The target was an Ig-like C2-type domain of human immunoglobulin superfamily member 10.

Target sequence: PPLINGLYTNRTVIKATAVRHSKKHFDCRAEGTPSPEVMWIMPDNIFLTAPYYGSRITVHKNGTLEIRNVRLSDSADFICVARNEGGESVLVVQLEVL

Starting nanobody (VHH), numbered sequentially along the chain: EVQLLESGGGEVQPGGSLRLSCAASGFTVSDYWMSWYRQAPGKQREWVSIILLTGVTRYAESVKGRFTISRDNAKNTLYLQMSSLRAEDTAVYYCARPIDRLRPGGNDDDDAYWGQGTLVTVKP

This is the structural model for those sequences.
Amino acid sequence: PPLINGLYTNRTVIKATAVRHSKKHFDCRAEGTPSPEVMWIMPDNIFLTAPYYGSRITVHKNGTLEIRNVRLSDSADFICVARNEGGESVLVVQLEVL
Amino acid sequence: EVQLLESGGGEVQPGGSLRLSCAASGFTVSDYWMSWYRQAPGKQREWVSIILLTGVTRYAESVKGRFTISRDNAKNTLYLQMSSLRAEDTAVYYCARPIDRLRPGGNDDDDAYWGQGTLVTVKP
């Protein structure tokens, strides 16, 4: 399965905080052979394949999720999925907005 | 041929519990993302839960903490354990194998697969 952010496990959970109205980045740098595809699953079950360019949300080509003008409603779990033919790896980001 | 057959629905009192089952054939459940959806009378079908290949799960906010998705790979079966049921949980529940945009071009079909549904009624 792919590595996410250099970690060998196929499941990682991190906790994060952000202040309202700020900008926040979450890395999901995927590595593997074959080169993995990256997708973020948003809290509302919307699937965003890298790259994605929205008004508040960008998923960069390298897998980084960027949230601009963070809102209290963004307090949720964000899931990055990296997949190739060798398997699937998942990073769960538990975001609390202050 | 991909088939999904739900069972376990019925009538239950508020606060009660039910376990829904979805027997899959034509594919291995653990090789795919699997989901539950529901549709209340007069409403649009809404997503309830998903389980990823890794076993990571996610739930709609309205059911979080009360419902648990799981699978039994030996029986090739997906489950939805429902507890603390409320009148607003009354709906037809559907098992689904959703489209997986990350699956490389070897996907046997590009369409989502749905079961026929099982009715859950929570008495007022």

All structures and binding effects here were computed rather than measured, so experiments might show something different.

## Variant 1: Leu102 and Gly106

The binder received aspartate in place of Leu102 and arginine in place of Gly106, both in CDR3. The leucine had rested against the target's Glu37, Met39, Val81 and Arg83, while the glycine had no lasting contact.

In terms of predicted binding, the pair made the binder inferior to the starting design, which remained the current lead. Asp102 only grazed target Glu37, Arg106 only grazed target Phe47, and binder Asp100 lost its salt bridge to target Arg83. Giving up the leucine's nonpolar packing probably contributed.

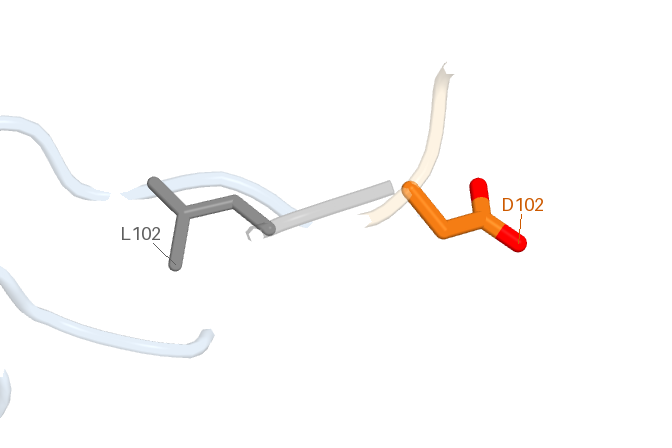
Aspartate in place of Leu102, with the old binder laid onto the new pose (old side chain gray, new orange; target residues, blue in close-ups, are too distant to draw here). Here and below, any dashes link polar atoms that lie close in one sampled model; the discussion ignores those that don't recur across predictions.

## Variant 2: Trp33, Arg58 and Gly106

This variant had tyrosine in place of Trp33 (CDR1), glutamate in place of Arg58 (CDR2) and arginine in place of the noncontacting Gly106. The tryptophan had covered target Met39, Phe47, Val81 and Arg83 and hydrogen-bonded to Glu88. Arg58 had touched target Ile79 and bonded to the backbone of Met42, Pro43 and Asp77.

Modelled engagement with the target faded sharply. Tyr33 kept much of the packing and Arg106 found no partner. Glu58 formed a salt bridge with target Arg11, but lost the backbone bonds and brought its negative charge near Asp77, making it the likeliest culprit.

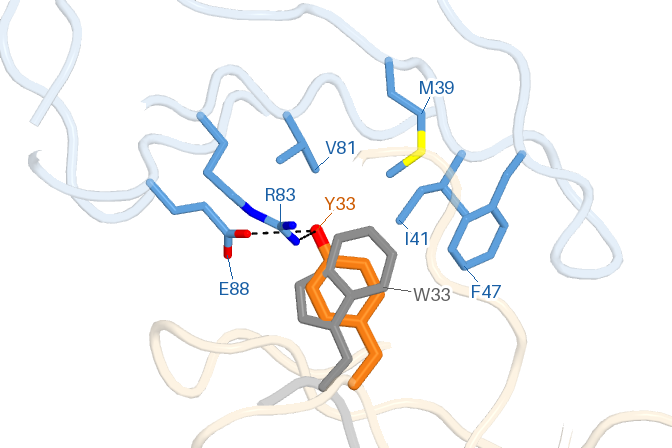
Tyrosine in place of Trp33, beside target Met39, Phe47, Arg83 and Glu88.

## Variant 3: Leu102

Aspartate in place of Leu102 came alone this time, removing the side chain that lay against target Glu37, Met39, Val81 and Arg83.

The edit lowered predicted affinity. Asp102 merely brushed the target, and the salt bridge from binder Asp100 again disappeared. A short, charged side chain apparently covered this partly nonpolar patch poorly, which could also account for variant 1.

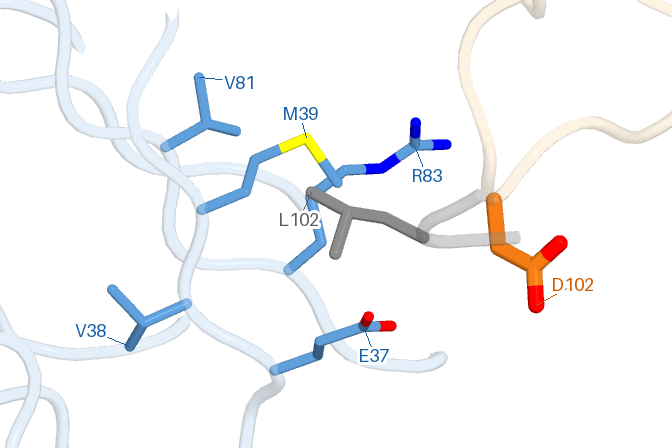
Aspartate in place of Leu102, beside target Glu37, Met39, Val81 and Arg83.

## Variant 4: Gly106

The only edit was arginine in place of Gly106, which had no stable contact with the target.

For binding, the result was predicted to be on par with the current lead, and it was not kept. The arginine also stayed free of the target, which probably explained the indifference, although nearby CDR3 contacts shifted.

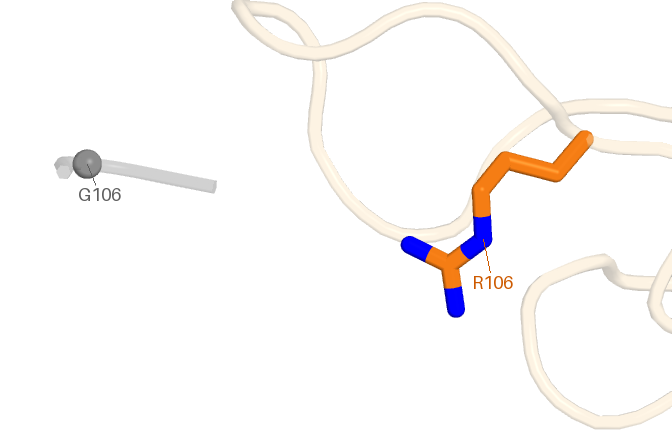
Arginine in place of Gly106, with the old binder laid onto the new pose and no target residue near enough to draw.

## Variant 5: Asp100

CDR3 received tryptophan in place of Asp100, the salt-bridge partner of target Arg83.

Computed engagement weakened. The tryptophan leaned on Arg83, but binder Leu102 came away from target Val81 and Arg83. The ring seemingly did not repay the lost charge pairing and disturbed packing.

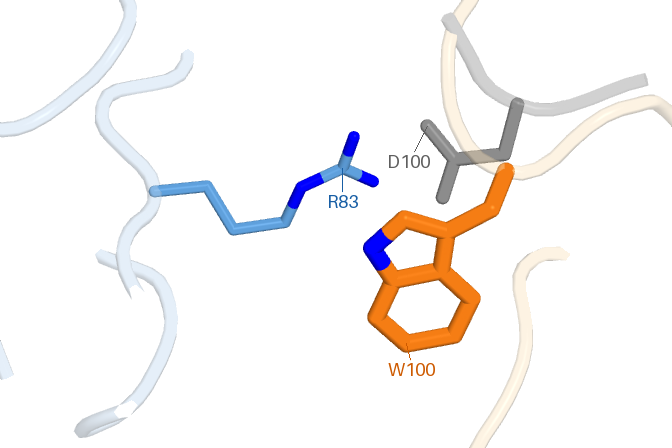
Tryptophan in place of Asp100, beside target Arg83.

## Variant 6: Leu53

CDR2 received glutamate in place of Leu53, which had touched target Arg83 and Glu88 and bonded to Glu88 through its backbone.

Expected affinity dropped steeply. The binder could not be placed reliably, so there were no contacts to interpret, though repulsion from target Glu88 was a plausible cause.

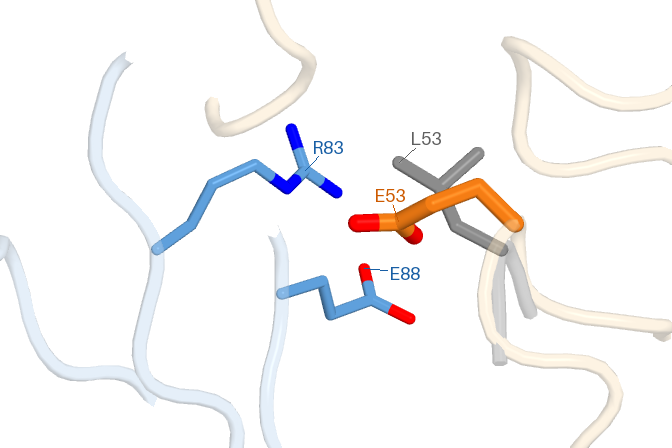
Glutamate in place of Leu53, laid onto the earlier pose beside target Arg83 and Glu88.

## Variant 7: Arg58, Leu102 and Gly105

The edits were histidine in place of Arg58, aspartate in place of Leu102 and tyrosine in place of Gly105. Arg58 had bonded to the target backbone at Met42, Pro43 and Asp77, Leu102 had covered the patch around target Met39, and Gly105 in CDR3 had no regular partner.

In predicted binding, this variant was superior and became the current lead. His58 kept the bond to target Met42 and nestled against Pro43, Asp77 and Ile79. Asp102 just reached target Arg83, and Tyr105 skimmed target Phe47. Since Asp102 alone had hurt, the gain presumably came from one or both of the other edits.

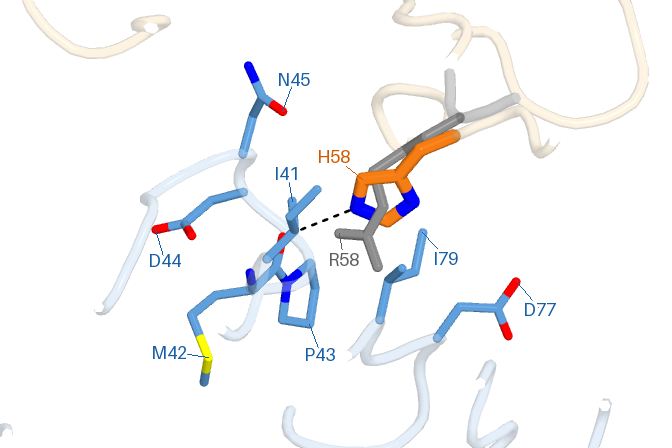
Histidine in place of Arg58, beside target Met42, Pro43, Asp77 and Ile79.

## Variant 8: Trp33

Tyrosine in place of Trp33 was now tried alone. In the current lead, the tryptophan contacted target Met39, Ile41, Phe47 and Val81, and both touched and hydrogen-bonded to Glu88.

Modelled engagement intensified, and the edit was carried forward. Tyr33 retained target Met39, Phe47 and Glu88, including the hydrogen bond, while letting go of Ile41 and Val81. The smaller ring may have fitted more comfortably, but the contacts did not explain the gain.

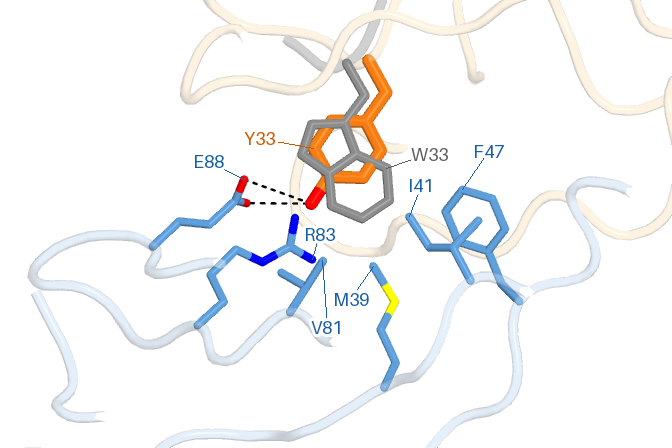
Tyrosine in place of Trp33, among target Met39, Ile41, Phe47, Val81 and Glu88.

## Variant 9: Tyr33, Val56 and Asp102

This variant combined aspartate in place of Tyr33, tryptophan in place of Val56 (CDR2) and glutamine in place of Asp102. Tyr33 had met target Met39, Phe47 and Glu88, Val56 had sat against target Arg11 and Val90, and the Asp102 backbone had bonded to target Arg83.

Together they greatly lowered predicted affinity, and no dependable binding geometry emerged. An acid near target Glu88 or excess bulk at binder position 56 could have been responsible.

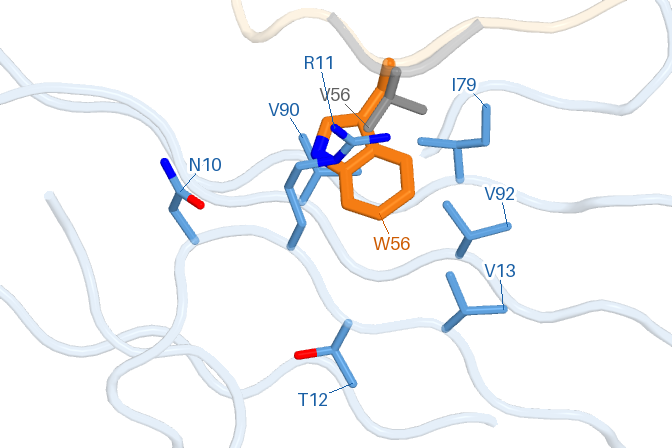
Tryptophan in place of Val56, laid onto the earlier pose near target Arg11, Ile79, Val90 and Val92.

## Variant 10: Gly106 and Asp110

CDR3 received arginine in place of Gly106 and glutamate in place of Asp110. Neither old residue had consistently touched the target.

As a predicted binder, the variant surpassed the current lead, and both edits were kept. Arg106 only brushed target Phe47, Glu110 found no partner, and the backbone of binder Thr54 gained a hydrogen bond to target Arg11. An indirect effect on loop shape was possible, but the edited residues' contacts explained little.

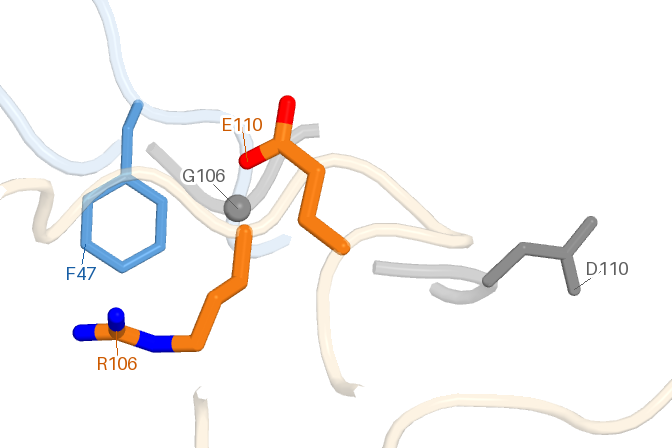
Arginine in place of Gly106 and glutamate in place of Asp110, with target Phe47.

## Variant 11: Tyr33

Valine in place of Tyr33 removed the ring that lay on target Met39 and Phe47, along with the hydrogen bond to Glu88.

Computed engagement remained about steady, and the current lead kept its tyrosine. Val33 made no lasting contact, but binder Tyr105 reached target Ile41 and Val81, and binder Val56 reached target Val92. That extra packing may have compensated.

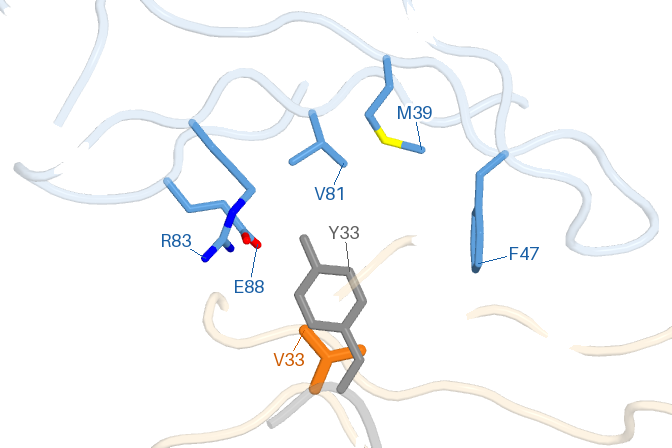
Valine in place of Tyr33, with target Met39, Phe47 and Glu88.

## Variant 12: Leu52 and Pro104

The edits were phenylalanine in place of Leu52 (CDR2) and leucine in place of Pro104 (CDR3). Leu52 had touched target Ile41, and Pro104 had rested on target Met39 and Phe47.

The pair cut expected affinity severely. Phe52 spread over target Ile41, Ile79 and Val81, while Leu104 traded target Phe47 for Arg83. Binder Tyr33, however, lost its hold on target Met39 and Phe47. The larger side chains may have gained their contacts by displacing a neighbour.

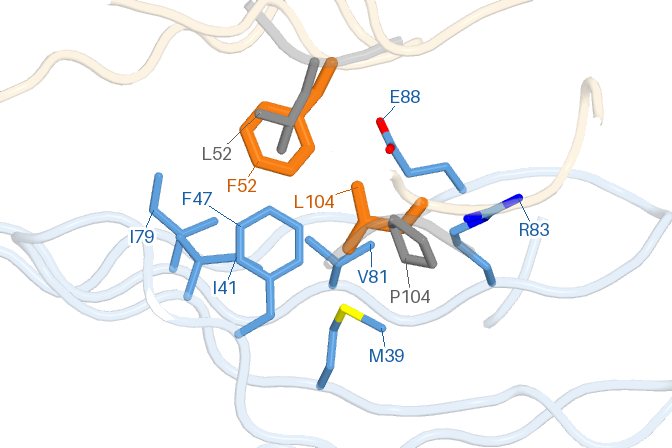
Phenylalanine in place of Leu52 and leucine in place of Pro104, with target Met39, Ile41, Phe47, Ile79 and Val81.

## Variant 13: His58 and Arg101

The binder received tyrosine in place of His58 and tryptophan in place of Arg101 (CDR3). The histidine had bonded to the backbone of target Met42 and touched Pro43, Asp77 and Ile79. The arginine's backbone had bonded to target Arg83.

Predicted binding was far inferior to that of the current lead, with no trustworthy pose. Tyrosine may have been too large for the histidine's niche, but the tryptophan could equally have been at fault.

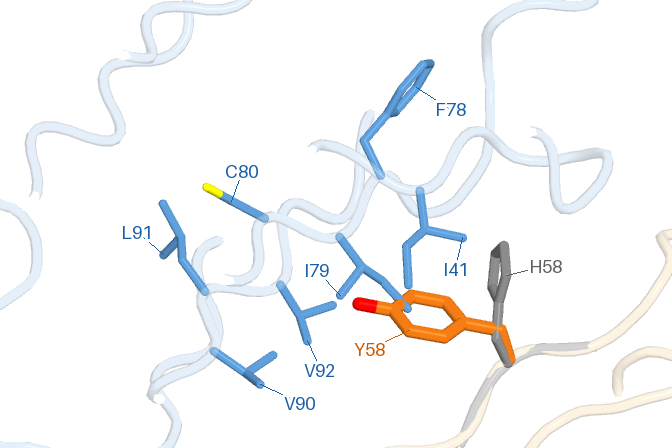
Tyrosine in place of His58, laid onto the earlier pose near target Ile41, Ile79, Val90 and Val92.

## Variant 14: Tyr33 and Pro104

This variant had tryptophan in place of Tyr33 and isoleucine in place of Pro104. Both old residues had contacted target Met39 and Phe47, and the tyrosine had also bonded to Glu88.

Modelled engagement faded. Trp33 added target Ile41 and Val81, but Ile104 held only target Met39, and binder Asn107 lost its hydrogen bond to the backbone of target Phe47. The result fitted the earlier preference for tyrosine, and losing the rigid proline may also have loosened CDR3.

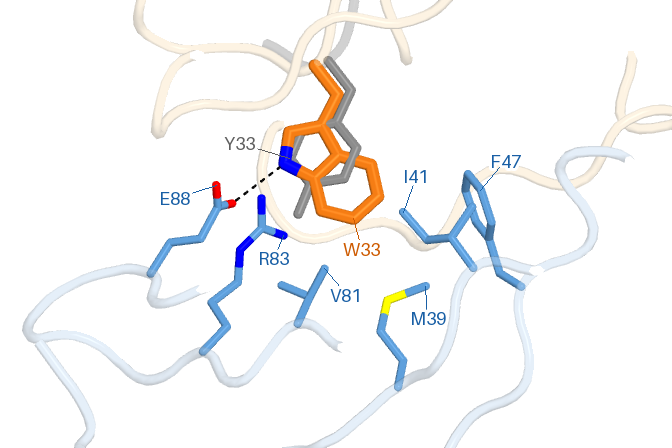
Tryptophan in place of Tyr33, among target Met39, Ile41, Phe47, Val81 and Glu88.

## Variant 15: Leu53 and Pro104

Glycine in place of Leu53 accompanied isoleucine in place of Pro104. The leucine had leaned on target Glu88, and the proline on target Met39 and Phe47.

These edits lowered predicted affinity a great deal. Gly53 scarcely reached target Glu88, and Ile104 retained only target Phe47. Thinner packing and greater flexibility in both loops were the likely costs.

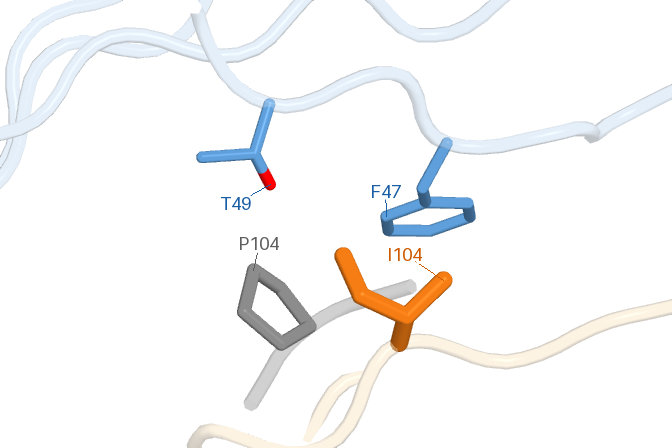
Isoleucine in place of Pro104, with the old binder laid onto the new pose near target Phe47 and Thr49.

## Variant 16: Tyr33, Ile50 and Tyr105

The edits were arginine in place of Tyr33, leucine in place of Ile50 (CDR2) and arginine in place of Tyr105. All the old residues had touched target Phe47, with Tyr33 also meeting target Met39 and Glu88.

In computed binding, the variant fell short of the current lead. Arg33 still touched target Phe47 but sat near the like-charged Arg83. Leu50 shifted to target Ile41, and Arg105 hardly met target Phe47. Repulsion and a looser grip on that phenylalanine probably both mattered.

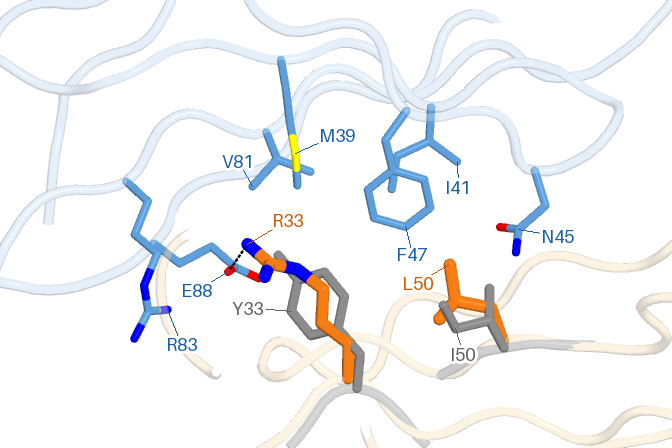
Arginine in place of Tyr33 and leucine in place of Ile50, with target Met39, Ile41, Phe47 and Arg83.

## Variant 17: Val56 and Pro104

The binder received leucine in place of Val56, which had touched target Arg11 and Val90, and leucine in place of Pro104, which had touched target Met39 and Phe47.

Engagement was predicted to weaken. Leu56 left target Arg11 to lie against Ile79, Val90 and Val92, while Leu104 had no stable contact. Every variant lacking the proline had fared worse, suggesting that it mattered, although it was never edited alone.

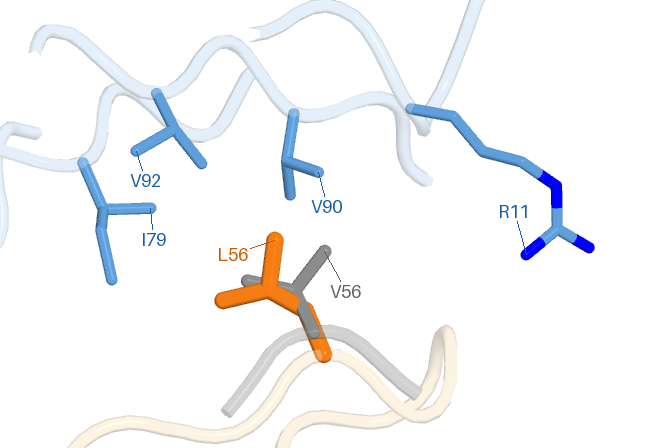
Leucine in place of Val56, beside target Arg11, Ile79, Val90 and Val92.

## What the predictions favored

The best design was variant 10, predicted to bind far better than the start. It carried Tyr33, His58, Asp102, Tyr105, Arg106 and Glu110.

Final sequence: EVQLLESGGGEVQPGGSLRLSCAASGFTVSDYYMSWYRQAPGKQREWVSIILLTGVTHYAESVKGRFTISRDNAKNTLYLQMSSLRAEDTAVYYCARPIDRDRPYRNDDEDAYWGQGTLVTVKP

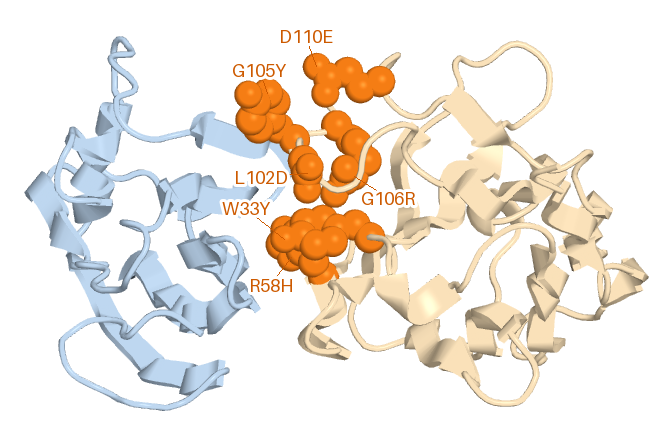
The whole final complex, with the target pale blue, the binder pale orange and side chains that differ from the start as orange spheres.

The predictions favored covering the target's nonpolar strand surface at Met39, Ile41 and Phe47 with moderately sized nonpolar or aromatic side chains, here the binder's Tyr33, Ile50, Leu52, Pro104 and Tyr105. At position 33, tyrosine beat tryptophan and valine was about as good as tyrosine, so more contact was not automatically better.

In CDR2, the favored design kept leucine at 53 against target Glu88, compact Thr54 and Val56 by target Arg11 and Val90, and a hydrogen-bonding histidine at 58 facing the backbone of target Met42. Around these, binder Trp47 lay on target Asp44 and Asn45, binder Lys64 paired with target Asp77, and binder Arg101 and Asn107 hydrogen-bonded to target Arg83 and Phe47, respectively.

The clearest thing to avoid was glutamate at binder position 53, near target Glu88. Tryptophan at 100 and aspartate at 102 also hurt on their own, although the latter was carried along in a favorable combination. On the weaker evidence of combined edits, the predictions disfavored charge at 33, an acid at 58, large rings at 52 or 56, and replacing Pro104.